Designing a minibinder against a Chloroflexota virulence factor domain

The target was a virulence factor domain-containing protein from Chloroflexota, and its sequence may represent just one domain. The site was an exposed strand and the neighbouring sheet surface, rich in arginine and lysine. Every structure and outcome here was computed, and none was measured in an assay.

Target sequence: MTKVQIISWRDIPVQVRVKNGRFRQSQKLSSRFQQTVYRAAYRDKAIYGDAYREEWTLSKWQGREGEGGDVLTAVSAELEAAYNDERLDQLARNKGYEPHDN

Starting binder, 92 residues: SKYIITIKSAEELDDGNIATDFEVLGRRGRIVWDPEKKRIVQAQMEALPFKLTPEKGRELAQAAADAFNDVLGFSITAEEAEMFFDVFSFED

In the starting model, the binder's fourth strand paired with the target from Arg22 to Lys28, and its second helix lay alongside. Each mutant was made from the best design so far, the incumbent, and compared with it.

The first mutant had tyrosine in place of Ala43 and glutamine in place of Phe90. Ala43 had paired through its backbone with the target's Ser26, while Phe90, in the binder's tail, rested on the target's Arg17, Arg24 and Trp61. With these mutations, the binder was predicted to bind less strongly. It could not be placed reliably on the target. Crowding at the paired strand or loss of the tail's aromatic ring could have been responsible.

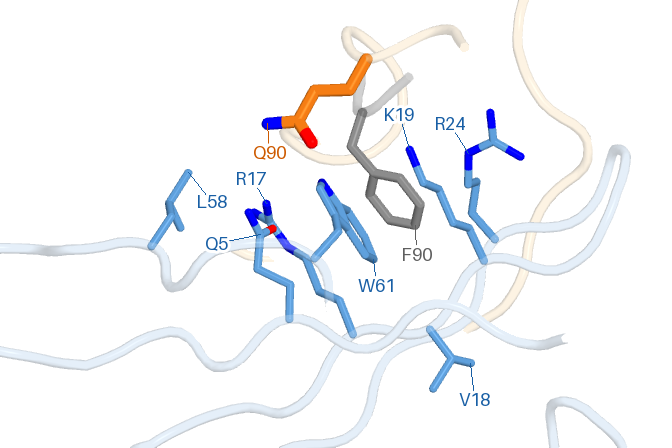
Glutamine in place of Phe90 near the target's Arg17, Arg24 and Trp61, with the old side chain gray, the new one orange and target residues blue. In every panel, a dashed line is a polar contact in that particular model; a bond that most other predictions lack is treated as absent in the text.

Next came phenylalanine in place of Gln44 and tyrosine in place of Met83. Gln44 had hydrogen-bonded to the target's Gln25, and Met83, on the second helix, lay against the target's Ser26 and Lys28. This mutant looked like a worse binder in the prediction. Its position was uncertain, and either rigid ring may have fitted poorly where a flexible side chain had been.

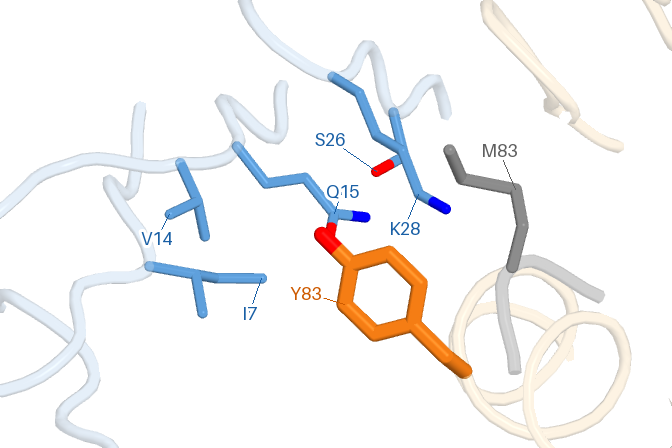
Tyrosine in place of Met83, overlaid on the earlier pose near the target's Gln15, Ser26 and Lys28.

Another mutant combined isoleucine in place of Ala81, which had no stable target contact, with leucine in place of Met83, the neighbour of the target's Ser26 and Lys28. The pair appeared to impair predicted binding, and no dependable pose emerged. Methionine's unbranched chain may suit this spot, although neither of its replacements was tested alone.

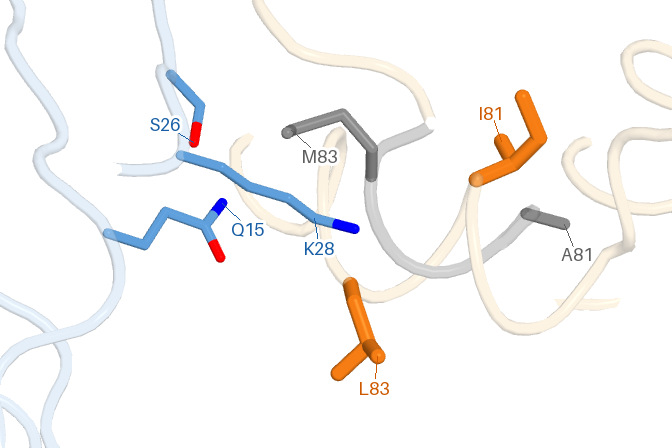
Leucine in place of Met83 and isoleucine in place of Ala81, overlaid on the earlier pose with the target's Gln15, Ser26 and Lys28.

Arginine was then put in place of Asp86, a helix residue that formed a salt bridge with the target's Arg17 and hydrogen bonds with its Gln15 and Ser26. So changed, the binder was expected to bind less strongly. The model settled on no clear arrangement, plausibly because an attraction to Arg17 had become a repulsion.

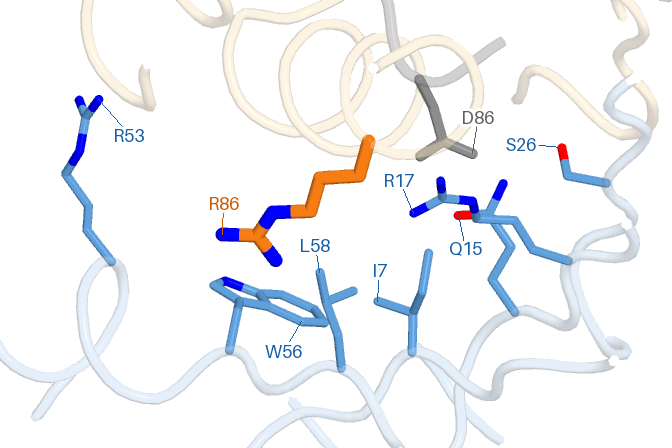
Arginine in place of Asp86, with the target's Gln15, Arg17 and Ser26.

Leucine in place of Val24 altered the binder's second strand, at a position with no lasting target contact. The mutant looked neither better nor worse computationally, and was not kept. Leucine also stayed clear of the target. In the tail, Phe90 left the target's Trp61 and Glu91 lost a backbone hydrogen bond to the target's Lys19, suggesting that those contacts contributed little.

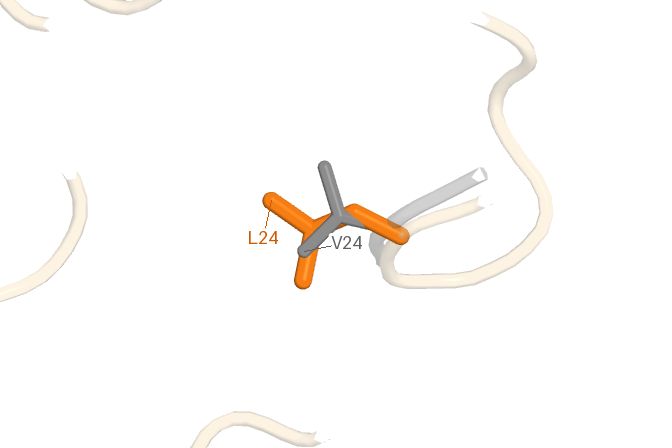
Leucine in place of Val24, with no target residue close enough to draw.

The next mutant carried asparagine in place of Val41 and histidine in place of Phe84. Val41 had paired through its backbone with the target's Lys28, whereas Phe84, on the second helix, made no consistent contact. Together they appeared to improve predicted binding, and this mutant became the incumbent. Asn41 kept the backbone pairing, and His84 gained a hydrogen bond to the target's Ser26, something a phenyl ring cannot offer. Met83 added a backbone hydrogen bond to the target's Gln15, while Phe90 moved off the target's Arg17 and Arg24. Polar side chains seemed to suit this region, but this comparison could not divide the credit.

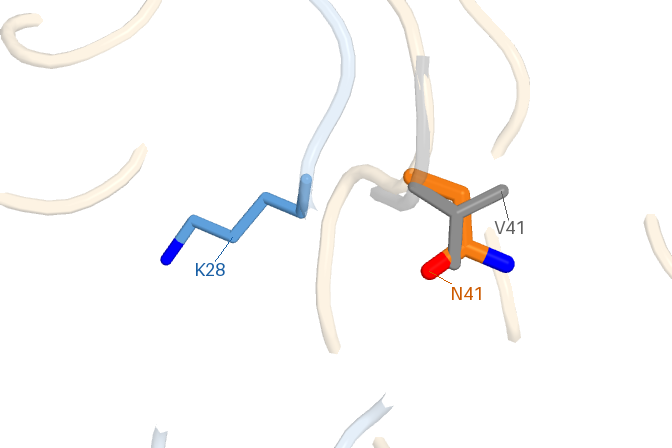
Asparagine in place of Val41, beside the target's Lys28.

On that background, arginine went in place of Gln42, a fourth-strand residue hydrogen-bonded to the target's Gln25 and Gln27. With this mutation, the binder was predicted to bind less strongly. Arginine only grazed the target's Ser26, Gln27 and Leu72. Gln44 also lost its hydrogen bond to the target's Gln25, and Val87 its backbone bond to the target's Arg24. Those losses, or added positive charge near a basic surface, may explain the decline.

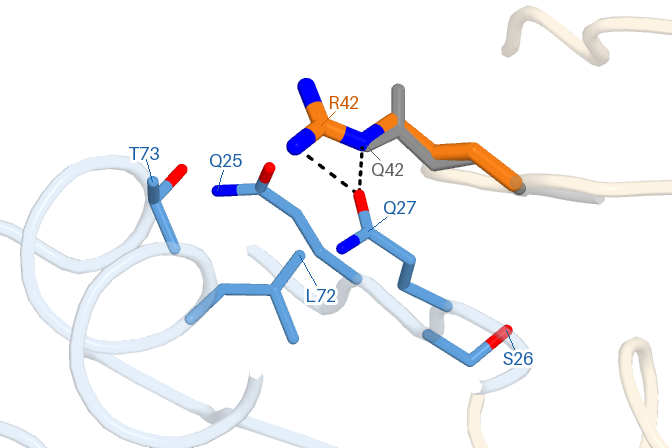
Arginine in place of Gln42, with the target's Gln25, Ser26, Gln27 and Leu72.

Lysine in place of Arg27 changed a third-strand residue that sat near the like charge of the target's Arg22. This mutant looked like a worse binder in the model. Lysine made no persistent target contact, and Val87's backbone bond to the target's Arg24 disappeared. Moving a positive charge away might have been expected to help, so the local contacts did not explain the result.

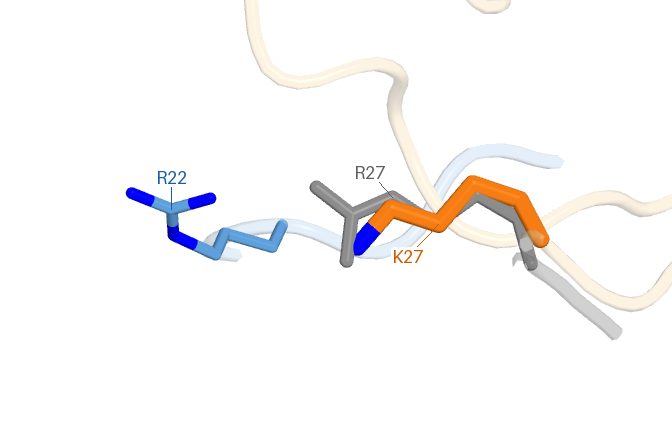
Lysine in place of Arg27, near the target's Arg22.

Tyrosine in place of Arg27 was then paired with tryptophan in place of Ala47. Arg27 had been close to the target's Arg22. Ala47, just beyond the fourth strand, had bonded to the backbone of that same arginine and nestled against it and Arg24. The combination appeared to impair predicted binding severely, leaving no credible pose. Tryptophan may have been too large for the end of the strand pairing, though tyrosine could also have contributed.

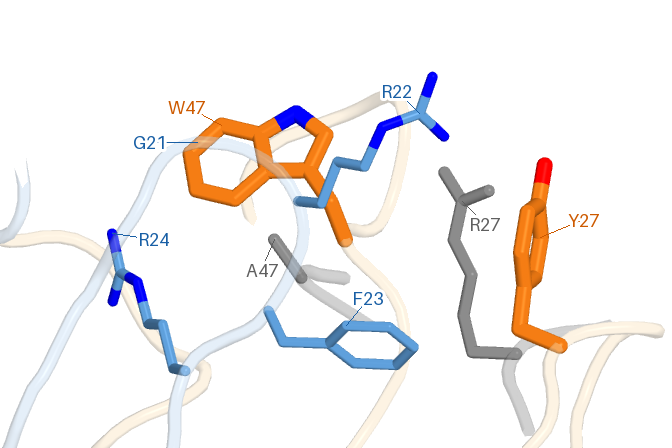
Tryptophan in place of Ala47 and tyrosine in place of Arg27, with the target's Arg22, Phe23 and Arg24.

Two helix mutations followed, tryptophan in place of Glu80 and glutamate in place of Asp86. Glu80 had formed a salt bridge with the target's Lys28, while Asp86 by now only brushed the target's Arg17. Edited this way, the binder was expected to bind far less strongly, and its placement became unreliable. Since position 86 kept its charge, losing the Lys28 salt bridge was the likelier cause, but it was not isolated.

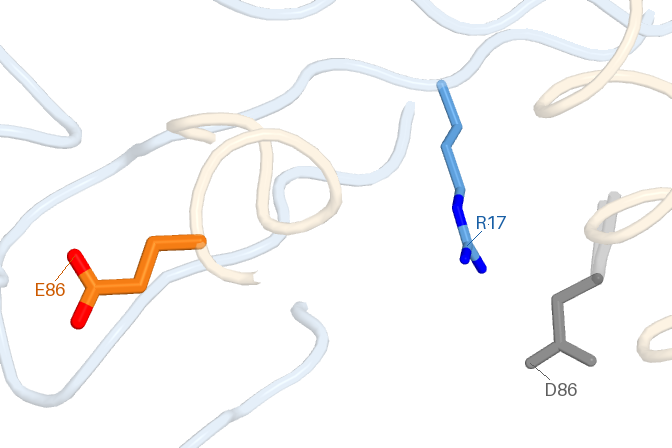
Glutamate in place of Asp86, overlaid on the earlier pose beside the target's Arg17.

The same helix then received glutamine in place of Glu82 and lysine in place of Phe88. Glu82 had been at the fringe of the target's Arg17, and Phe88 had leaned on its Arg24. The mutant looked like a worse binder in the prediction. Gln82 remained marginal, Lys88 lay against the target's Leu58 instead, and Val87 lost its packing against the target's Arg17. Both mutations made the binder more positive, which probably suited these arginines poorly.

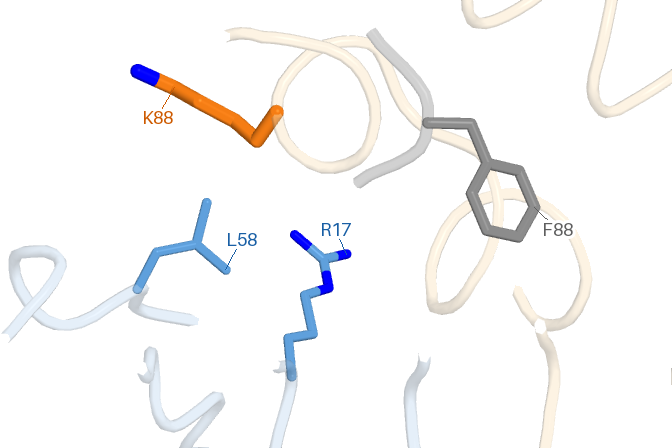
Lysine in place of Phe88, with the old binder overlaid on the new pose near the target's Arg17 and Leu58.

Glutamate in place of Lys37 came next, together with arginine in place of Gln42. Lys37, in a loop, had touched the target's Ser31, and Gln42 had hydrogen-bonded to its Gln25 and Gln27. The pair appeared to improve predicted binding, and both mutations passed into the new incumbent. Glu37 scarcely reached Ser31, and Arg42 again only skimmed the target's Ser26, Gln27 and Leu72. Because arginine alone had fared worse on the same background, Glu37 evidently made the difference. Its negative charge may have offset the arginine and favored approach to the basic target.

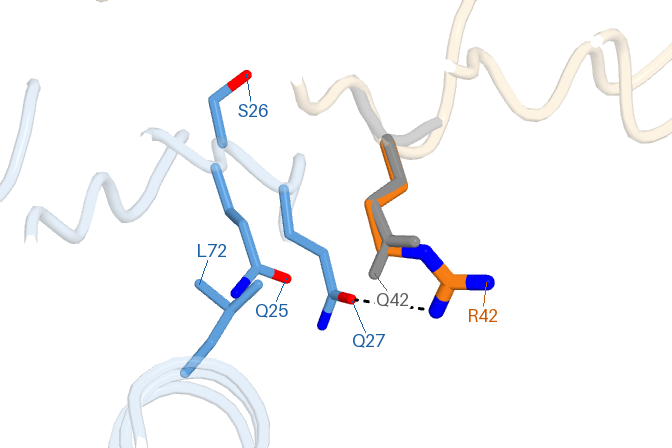
Arginine in place of Gln42, alongside the target's Gln25, Ser26, Gln27 and Leu72.

Leucine in place of Ala47 altered the residue that bonded to the backbone of the target's Arg22 and sat against its Arg24. With this single mutation, the binder was predicted to bind much less strongly. No trustworthy pose remained. As with tryptophan earlier, the simplest inference was that this position had little room for a larger side chain.

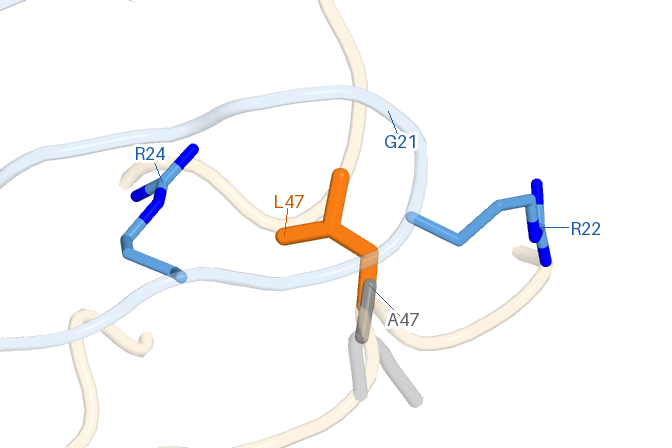
Leucine in place of Ala47, near the target's Gly21, Arg22 and Arg24.

Serine was tried in place of Arg42, which lightly touched the target's Ser26, Gln27 and Leu72. This mutant looked like a worse binder computationally. Serine packed against Gln27 alone. It removed a positive charge without benefit, so charge was not the whole story here, and a longer side chain's reach may have mattered.

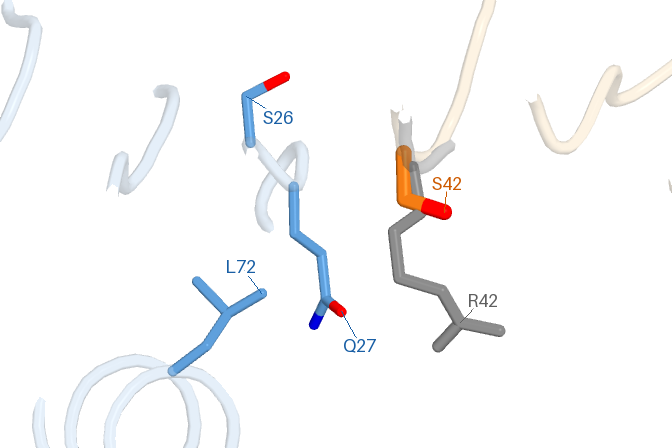
Serine in place of Arg42, with the target's Ser26, Gln27 and Leu72.

Tryptophan in place of Glu46 changed a fourth-strand residue that formed a salt bridge with the target's Arg22 and lay against its Phe23. The mutation appeared to have essentially no effect on predicted binding, and was not retained. Tryptophan packed against both residues, so the ring's contacts may have roughly repaid the lost salt bridge.

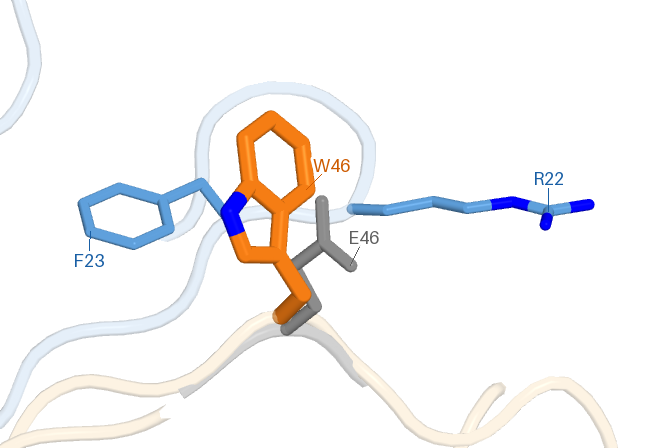
Tryptophan in place of Glu46, beside the target's Arg22 and Phe23.

Serine in place of Arg42 returned, with tryptophan in place of Gln44. Arg42 had skirted the target's Ser26, Gln27 and Leu72, and Gln44 had rested on its Gln25. With both mutations, the binder was expected to bind far less strongly. Ser42 met Gln27, while Trp44 covered the target's Phe23 and Gln25. The drop exceeded that with serine alone, suggesting that tryptophan added a penalty despite its wider contact, perhaps by covering a polar group.

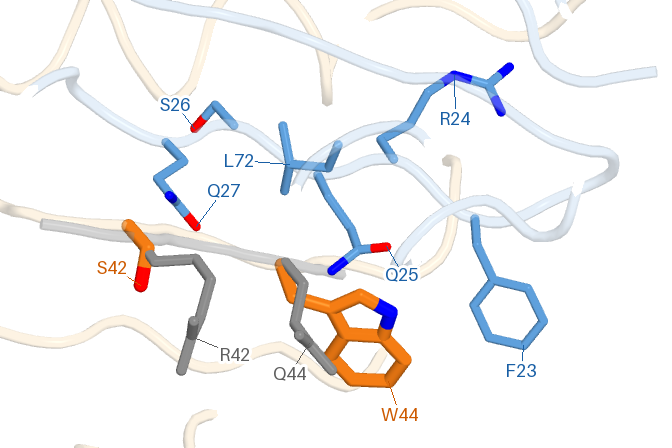
Serine in place of Arg42 and tryptophan in place of Gln44, with the target's Phe23, Gln25 and Gln27.

Valine in place of Asn41 restored the original residue where the binder's backbone paired with the target's Lys28. The mutant looked like a much worse binder in the model. The pairing survived, and Arg39 and His84 now packed against Lys28, but Val87 lost its backbone bond to the target's Arg24. This isolated asparagine as important in this background. It may have helped position the binder, although the contacts left the size of the effect unexplained.

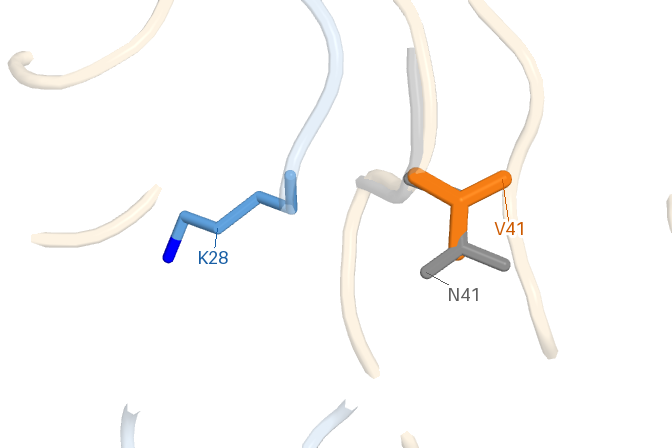
Valine in place of Asn41, beside the target's Lys28.

Leucine in place of Val24, the second-strand residue with no lasting target contact, was then revisited. This time it appeared to improve predicted binding, and it was kept. Leucine still made no stable contact with the target. It may have adjusted the binder's internal packing in a way that helped only alongside the intervening mutations.

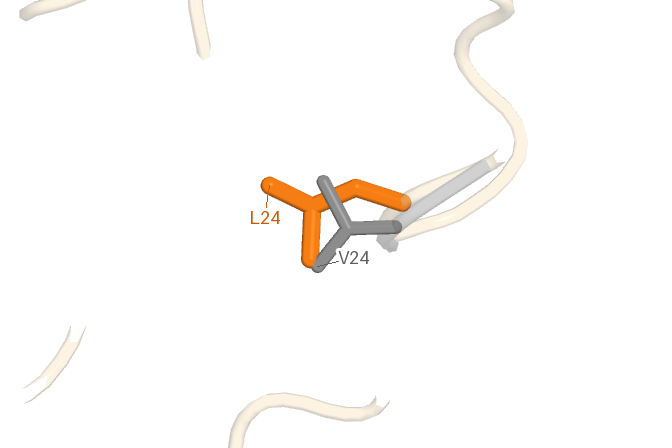
Leucine in place of Val24, with no target residue near enough to show.

That mutant was the best design overall, predicted to bind far better than the start and with a confidently modelled interface. It carried Leu24, Glu37, Asn41, Arg42 and His84.

Final binder: SKYIITIKSAEELDDGNIATDFELLGRRGRIVWDPEEKRINRAQMEALPFKLTPEKGRELAQAAADAFNDVLGFSITAEEAEMHFDVFSFED

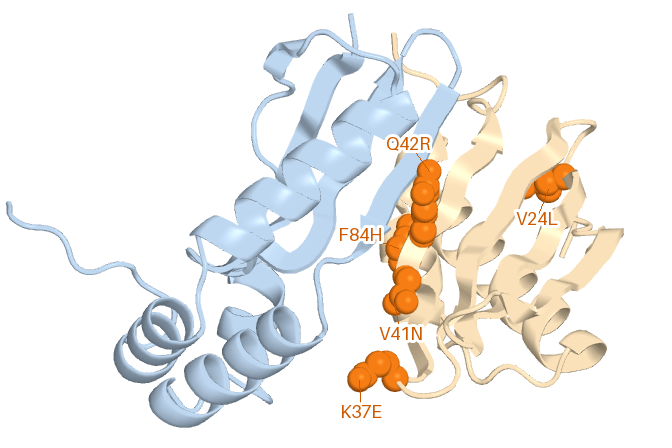
The final complex, with the target pale blue, the binder pale orange and side chains that differ from the start shown as orange spheres.

For this target, the predictions favored a strand whose backbone paired with the exposed edge, with binder positions 41, 43, 45 and 47 meeting the target's Lys28, Ser26, Arg24 and Arg22. They favored asparagine at 41, a small alanine at 47 and glutamine at 44. Position 42 suited a long polar side chain, with arginine favored only alongside Glu37. In the final model, that arginine hydrogen-bonded to the target's Gln25 and packed against its Leu72.

The second helix carried the rest of the modelled interface, though its favored residues were mostly tested in pairs. Glu80 supplied a negative charge for the target's Lys28, and flexible Met83 lay against Lys28 and Trp56. Polar His84 hydrogen-bonded to the target's Gln15 and Ser26, while hydrophobic Val87 and Phe88 covered its Arg24. In the tail, Glu91 formed a salt bridge with the target's Lys19.

The predictions argued against enlarging position 47, restoring valine at 41 or adding positive charge to the helix. Mutants with aromatic rings at 43, 44, 80 or 83 also fared worse, always with a second mutation present, whereas position 46 tolerated one. Extra contact alone did not ensure better predicted binding, and a mutation that failed to help in one background could be favored in another.